# Fitting a minibinder to an endonuclease subunit

The surface covered by this binder lay near the N-terminus of an endonuclease subunit, where a strand and its flanking loops ran beside a helix. The 74-residue minibinder met it with two helices and their connecting loop. All structures and binding outcomes described here were computed, not measured.

Target sequence (possibly a single domain): MKNNYRIFENNVVIFLKRKNGEILETVIDLQDFQKANEYKGTWYALRDPKSGKFYVYGNLYISKGKRRGIKLHRWLMGEPCGFVIDHINHDTLDNRRVNLRAVKQRANIQNSLKPLKTNKSGFRGVSWDESSNKWRAQISINKKVINLGRFSSKQKAHAVYLKAKKKYHKEGVIS

Starting binder: DKYDKKLEKKMKKLVKKNTKSFKKHYKKGGDSPEEYIKLVVAVLKNFQKENNVSDKLFKKLLKKGVKELKKALQ

Predicted complex (target, then binder):
């Protein structure tokens, strides 16, 4: 790697210089230095637009006009096929192995459901119903939307959603 | 024996490459020589694990690697 770094106890701190002159730091285990140093370029920090967190990236040269993006935490863990490498303490610049876990990539669509961009209630499965001036609770099971009712409190609507989520997830797994 | 000589050659090359890099970093006002020794030890332990290097051969090559690094950082 071309990065500047510092050695401290059993850790290596790698400096990540940004275009605006800001210097971020990532920490790795001392034993992982050789693996990090095998990368021929400069590790750099990019902000992930979804999480707002910085991740550490590199670009492998493959051939003329072709490059492969890599992430430092995945690189250190051997880029395991079928696994997501997660940060246990949610600090995406803490790349010590104690903070990294390999989790099998799920193909289950139910577990990938995100809050919709238009979910202004702040609660999954809860939206404002203009026609009734109430909060609607809804749950999606196997691409089918189930209406759970309308409530004067969004907290009540969310509680109903959570109860239904527990019930229908149990039945959906069995079916 | 031939397998051990191949491993010794690979470890010597690895030490030489890292020592050159560490000397360059040290000259730029980097870490102390003691910290680079820790780093070389970690590099060689990783090589031992990845290549199933015997403890006897590893200790021999580790002593050589540390000595070469200390000389380079003088």

Each variant was built on, and compared with, the current lead, initially the starting binder. All changes were to the binder.

## 1. Leu39Val + Val43Lys

Both positions lay in helix 2, with Leu39 against target Ile7, Leu30 and Phe33, and Val43 against target Gln34. Predicted affinity was lower, and no reliable binding mode emerged. Valine may have underfilled the hydrophobic patch, or lysine may have crowded its edge.

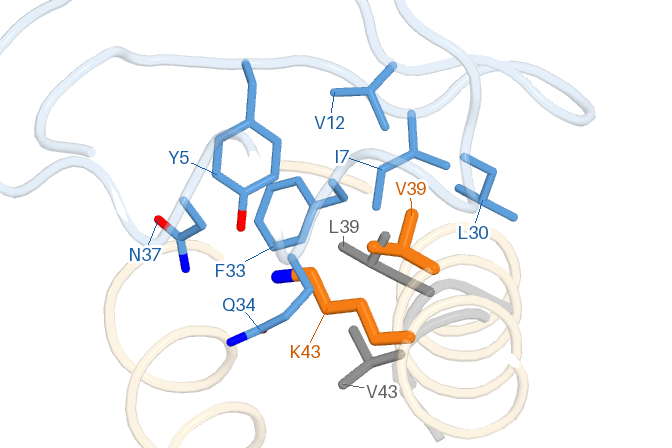
Leu39Val + Val43Lys, laid onto the earlier pose near target Ile7, Leu30, Phe33 and Gln34, with old side chains gray, new ones orange and target residues blue. Here and below, any dashes link polar atoms that lie close in one sampled model; the text goes by what most predictions agree on, which may be fewer bonds.

## 2. Lys38Glu + Leu39Asp

Lys38 only grazed target Glu9 and Leu30, while its neighbor Leu39 occupied the hydrophobic patch. By the model, this variant was less likely to bind, and its placement was uncertain. Burying aspartate is costly, and glutamate could have repelled target Glu9.

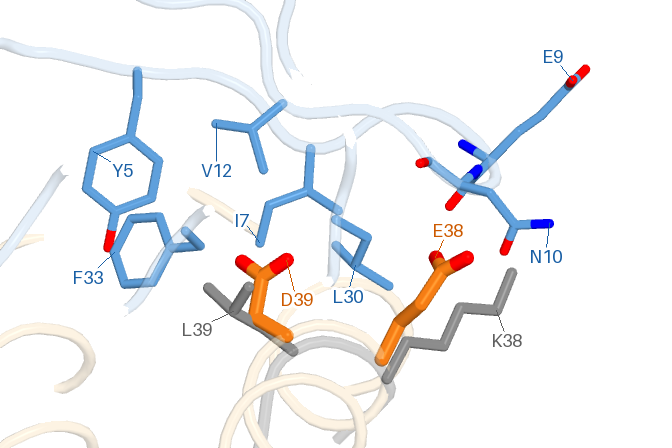
Lys38Glu + Leu39Asp, laid onto the earlier pose near target Ile7, Glu9, Leu30 and Phe33.

## 3. Phe22Tyr + Tyr36His

Phe22, in helix 1, rested on target Phe33, and Tyr36, in helix 2, on target Ile7. Predicted affinity was essentially unchanged, so the current lead stayed. Tyr22 made no consistent contact, but His36 still reached Ile7 and hydrogen-bonded to target Tyr5, perhaps offsetting that loss.

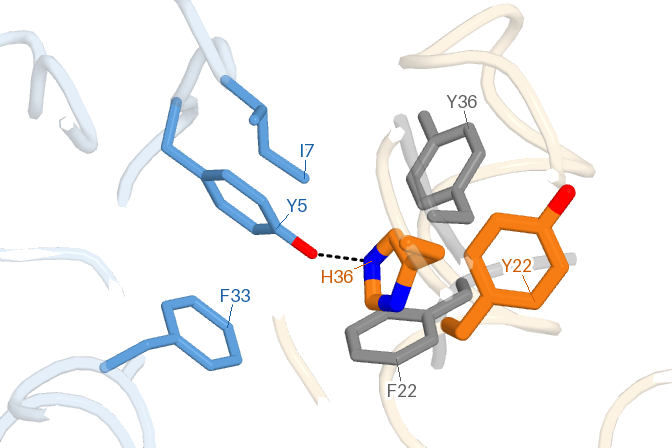
Phe22Tyr + Tyr36His with target Tyr5, Ile7 and Phe33.

## 4. Asp31Glu + Lys38His

From the loop, Asp31 lay against target Arg6 and Ile7 and hydrogen-bonded to the Ile7 backbone; Lys38 was peripheral. The pair lowered predicted affinity and left no dependable pose. Glutamate preserved the charge, but its extra methylene may have overshot the backbone.

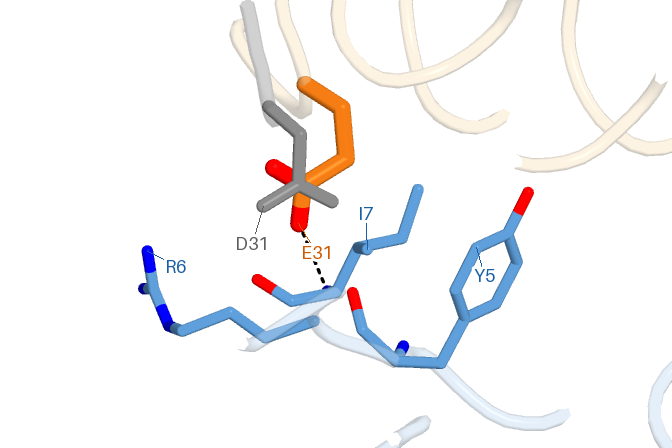
Asp31Glu with target Tyr5, Arg6 and Ile7.

## 5. Ser21Gln + Lys28Val + Glu35Gln

Ser21 and Lys28, in helix 1, had no lasting target contacts, and Glu35, in helix 2, leaned on target Ile7. Predicted affinity was much higher, making this the current lead.

Gln21 lay against target Tyr5 and hydrogen-bonded to Tyr5, Asn37 and the Met1 backbone. Gln35 kept its contact, and Val28 made none. Elsewhere, binder Lys38 bonded to the target's Glu9 backbone and Val43 reached target Phe33, although binder Glu50 came near the like-charged target Glu38. Glutamine's longer reach at 21 was a plausible cause, but the three changes were not separated.

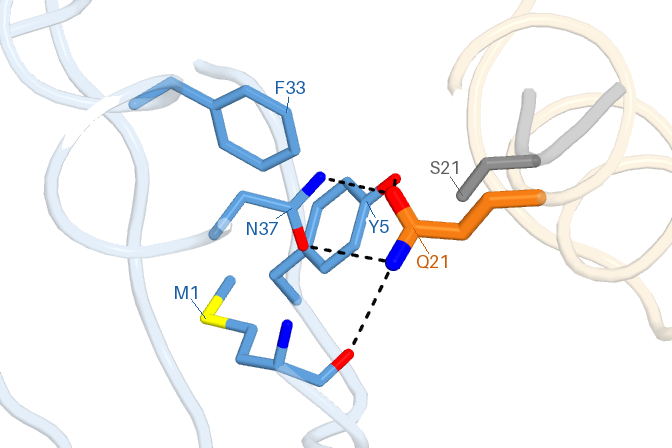
Ser21Gln with target Met1, Tyr5, Phe33 and Asn37.

## 6. Lys38Arg + Leu39Met

Lys38 now held the target's Glu9 backbone, and Leu39 still covered target Ile7, Leu30 and Phe33. The model made binding far less likely and could not place the binder reliably. Both changes were conservative, suggesting that shape mattered here beyond charge or hydrophobicity.

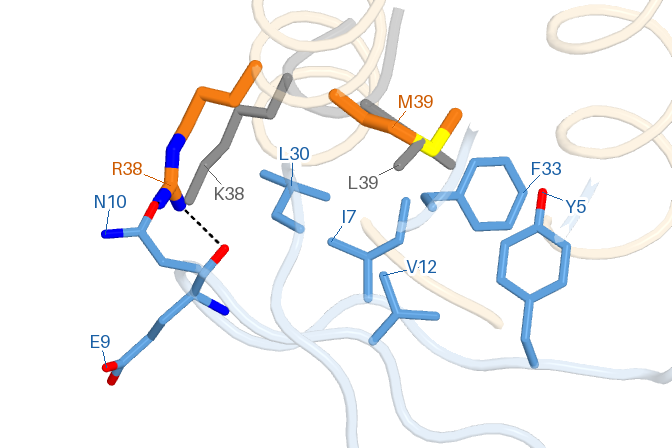
Lys38Arg + Leu39Met with target Ile7, Glu9, Leu30 and Phe33.

## 7. Gln21His + Phe22Met

Gln21 linked target Met1, Tyr5 and Asn37, and Phe22 met target Phe33. Predicted affinity fell sharply. His21 touched Tyr5 without the hydrogen bonds, Met22 merely brushed Tyr5, and both Met22 and binder Val43 were left out of contact with Phe33. Because variant 3 had tolerated losing the contact at 22, the missing hydrogen bonds were the likelier cause.

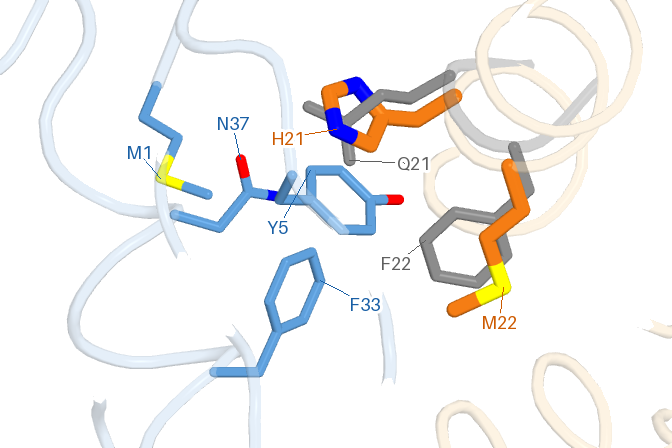
Gln21His + Phe22Met with target Met1, Tyr5, Phe33 and Asn37.

## 8. Lys38Ile + Leu39Phe

These changes replaced the lysine bonded to target Glu9 and the leucine on the hydrophobic patch. Much lower predicted affinity followed, with no trustworthy pose. Isoleucine's side chain cannot hydrogen-bond, and phenylalanine may have been too bulky.

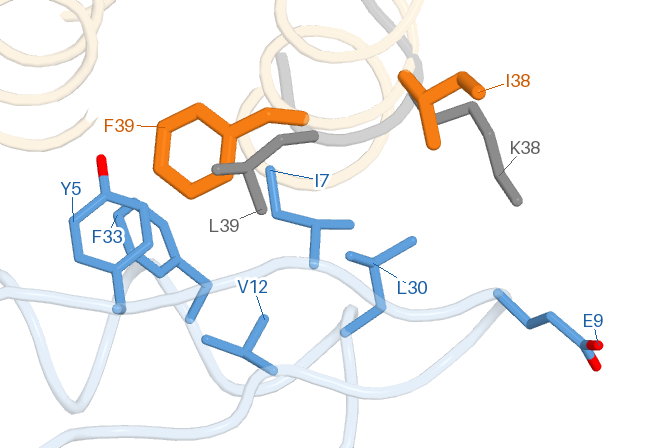
Lys38Ile + Leu39Phe, laid onto the earlier pose near target Ile7, Glu9, Leu30 and Phe33.

## 9. Asp31Gln + Val43Ala

In the current lead, Asp31 formed a salt bridge with target Arg6 alongside its bond to the Ile7 backbone, and Val43 touched target Phe33 and Gln34. This variant was much less likely to bind, by the model, and lacked a well-defined pose. Glutamine, like glutamate, may have been too long, while alanine offered less packing surface.

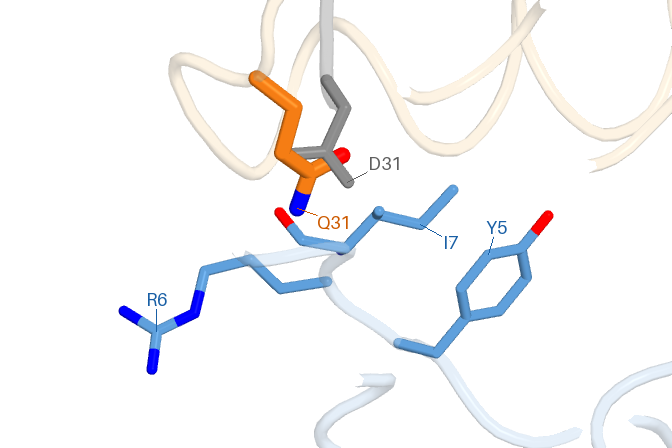
Asp31Gln with target Tyr5, Arg6 and Ile7.

## 10. Leu14Gln + Tyr36Glu

Leu14, in helix 1, skimmed target Gln34, and Tyr36 covered target Ile7. Predicted affinity was far lower. Gln14 gained a hydrogen bond to Gln34, but Glu36 lost steady contact. The binder's Gln21, Asp31 and Leu39 also lost their respective hydrogen bond, salt bridge and packing with target Tyr5, Arg6 and Leu30. Since histidine had been tolerated, a ring at 36 may have supported the surrounding interface.

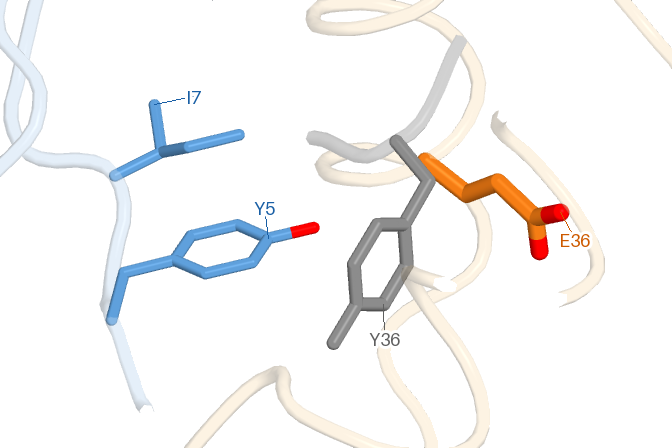
Tyr36Glu with target Tyr5 and Ile7.

## 11. Gln21Leu + Val43His

Gln21 supplied hydrogen bonds around target Tyr5, and Val43 sat against target Phe33 and Gln34. Binding became far less likely in the model, which found no convincing arrangement. Leucine could not replace those bonds, and histidine may have fitted poorly in valine's space.

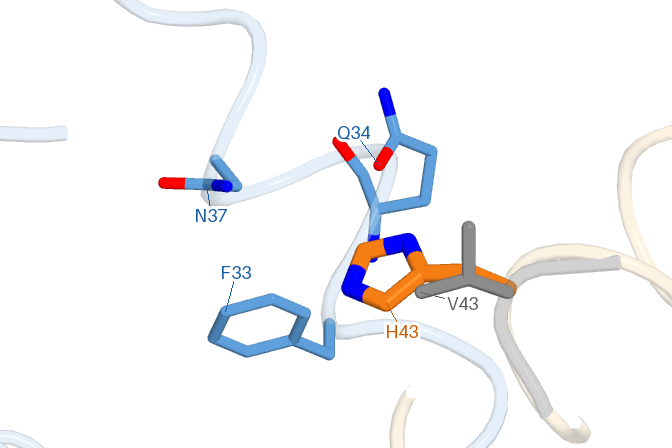
Val43His, laid onto the earlier pose near target Phe33, Gln34 and Asn37.

## 12. His25Asn + Lys59Glu

His25, in helix 1, lay against target Asn4 and Tyr5, while Lys59, in helix 3, had no regular contact. Predicted affinity was higher, and the variant became the current lead. Asn25 touched Tyr5 and hydrogen-bonded to its backbone, and binder Tyr36 and Leu39 now reached Tyr5 too. The smaller side chain may have allowed closer seating, although an indirect effect of Glu59, which made no contact, remained possible.

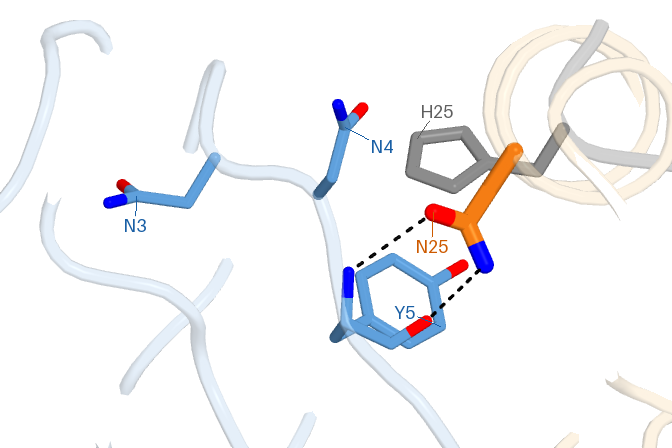
His25Asn with target Asn3, Asn4 and Tyr5.

## 13. Tyr26Ala + Asp31Asn

Tyr26, in helix 1, did not engage the target; Asp31 contacted target Arg6 and bonded to the Ile7 backbone. By the model, this variant was more likely to bind, and it took over as the current lead. Asn31 kept those contacts and added a bond to the target's Tyr5 backbone, while binder Val28 reached target Asn4. Ala26 stayed clear. Asparagine matches aspartate's length but can donate as well as accept hydrogen bonds, which probably suited the exposed strand.

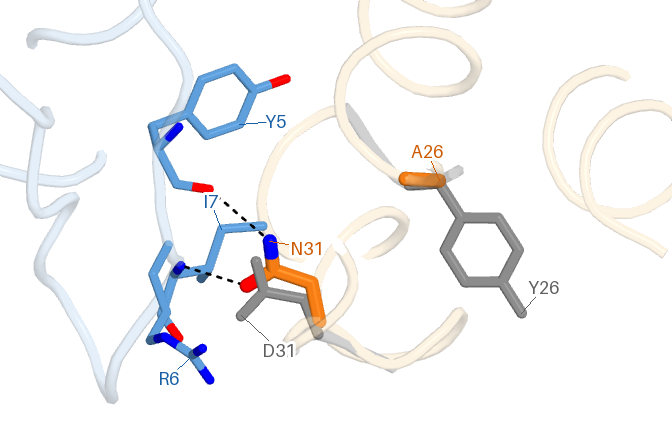
Tyr26Ala + Asp31Asn with target Tyr5, Arg6 and Ile7.

## 14. Gly29Thr + Asn31Val

In the loop, Gly29 had no stable target contact, whereas Asn31 bridged the backbones of target Tyr5 and Ile7. Predicted affinity dropped steeply, and the pose became unreliable. Valine lacked the amide for those bonds, and threonine may have strained a turn that glycine allowed.

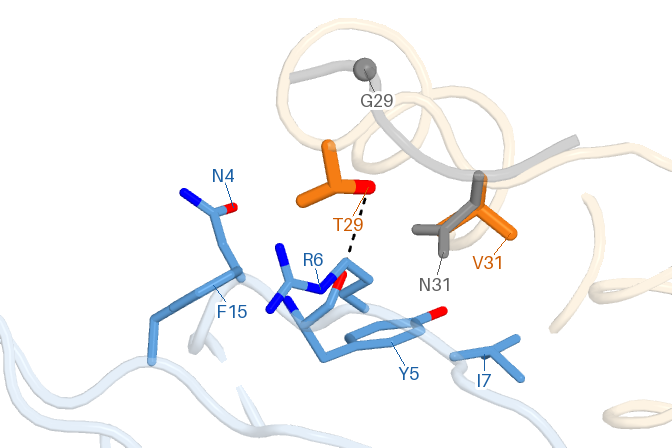
Gly29Thr + Asn31Val with target Asn4, Tyr5, Arg6 and Ile7.

## 15. Asn31Glu + Leu39Val

Asn31 held the target strand, and Leu39 contacted target Tyr5, Ile7, Leu30 and Phe33. The result was a much lower predicted affinity, without a credible pose. Both replacements had appeared in earlier weakened variants, consistent with excess length at 31 and insufficient reach at 39.

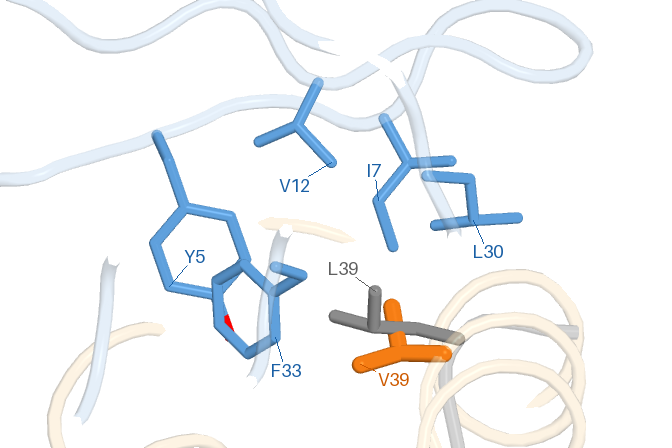
Leu39Val with target Tyr5, Ile7, Val12, Leu30 and Phe33.

## What the predictions favored

Variant 13 was the best design, with a confidently modelled interface and much higher predicted affinity than the start. It carried Ser21Gln + His25Asn + Tyr26Ala + Lys28Val + Asp31Asn + Glu35Gln + Lys59Glu.

Final binder: DKYDKKLEKKMKKLVKKNTKQFKKNAKVGGNSPEQYIKLVVAVLKNFQKENNVSDKLFEKLLKKGVKELKKALQ

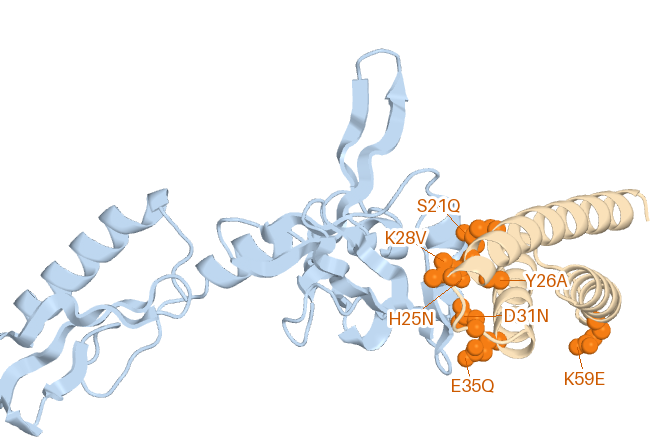
The final complex, with the target pale blue, the binder pale orange and side chains that differ from the start as orange spheres.

The predictions favored neutral amides of suitable length along the target's N-terminal segment. Binder Gln21 linked target Met1, Tyr5 and Asn37, while Asn25, Asn31 and Gln35 bonded to the target backbone at Tyr5 and Ile7. Nearby, binder Asn18 bonded to target Gln34 and Asn37, and Lys38 to target Glu9 and Asn10.

The hydrophobic patch of target Tyr5, Ile7, Leu30 and Phe33 favored leucine at binder position 39, flanked by a ring at 36 and compact valine at 43, with Phe22 and Ala42 completing the cover.

Because changes always came in groups, these individual preferences remained inferences. Within that limit, the predictions argued against replacing binder Lys38, Leu39 or Val43, against glutamate at 36, against histidine or leucine at 21, and against a longer or nonpolar side chain at 31.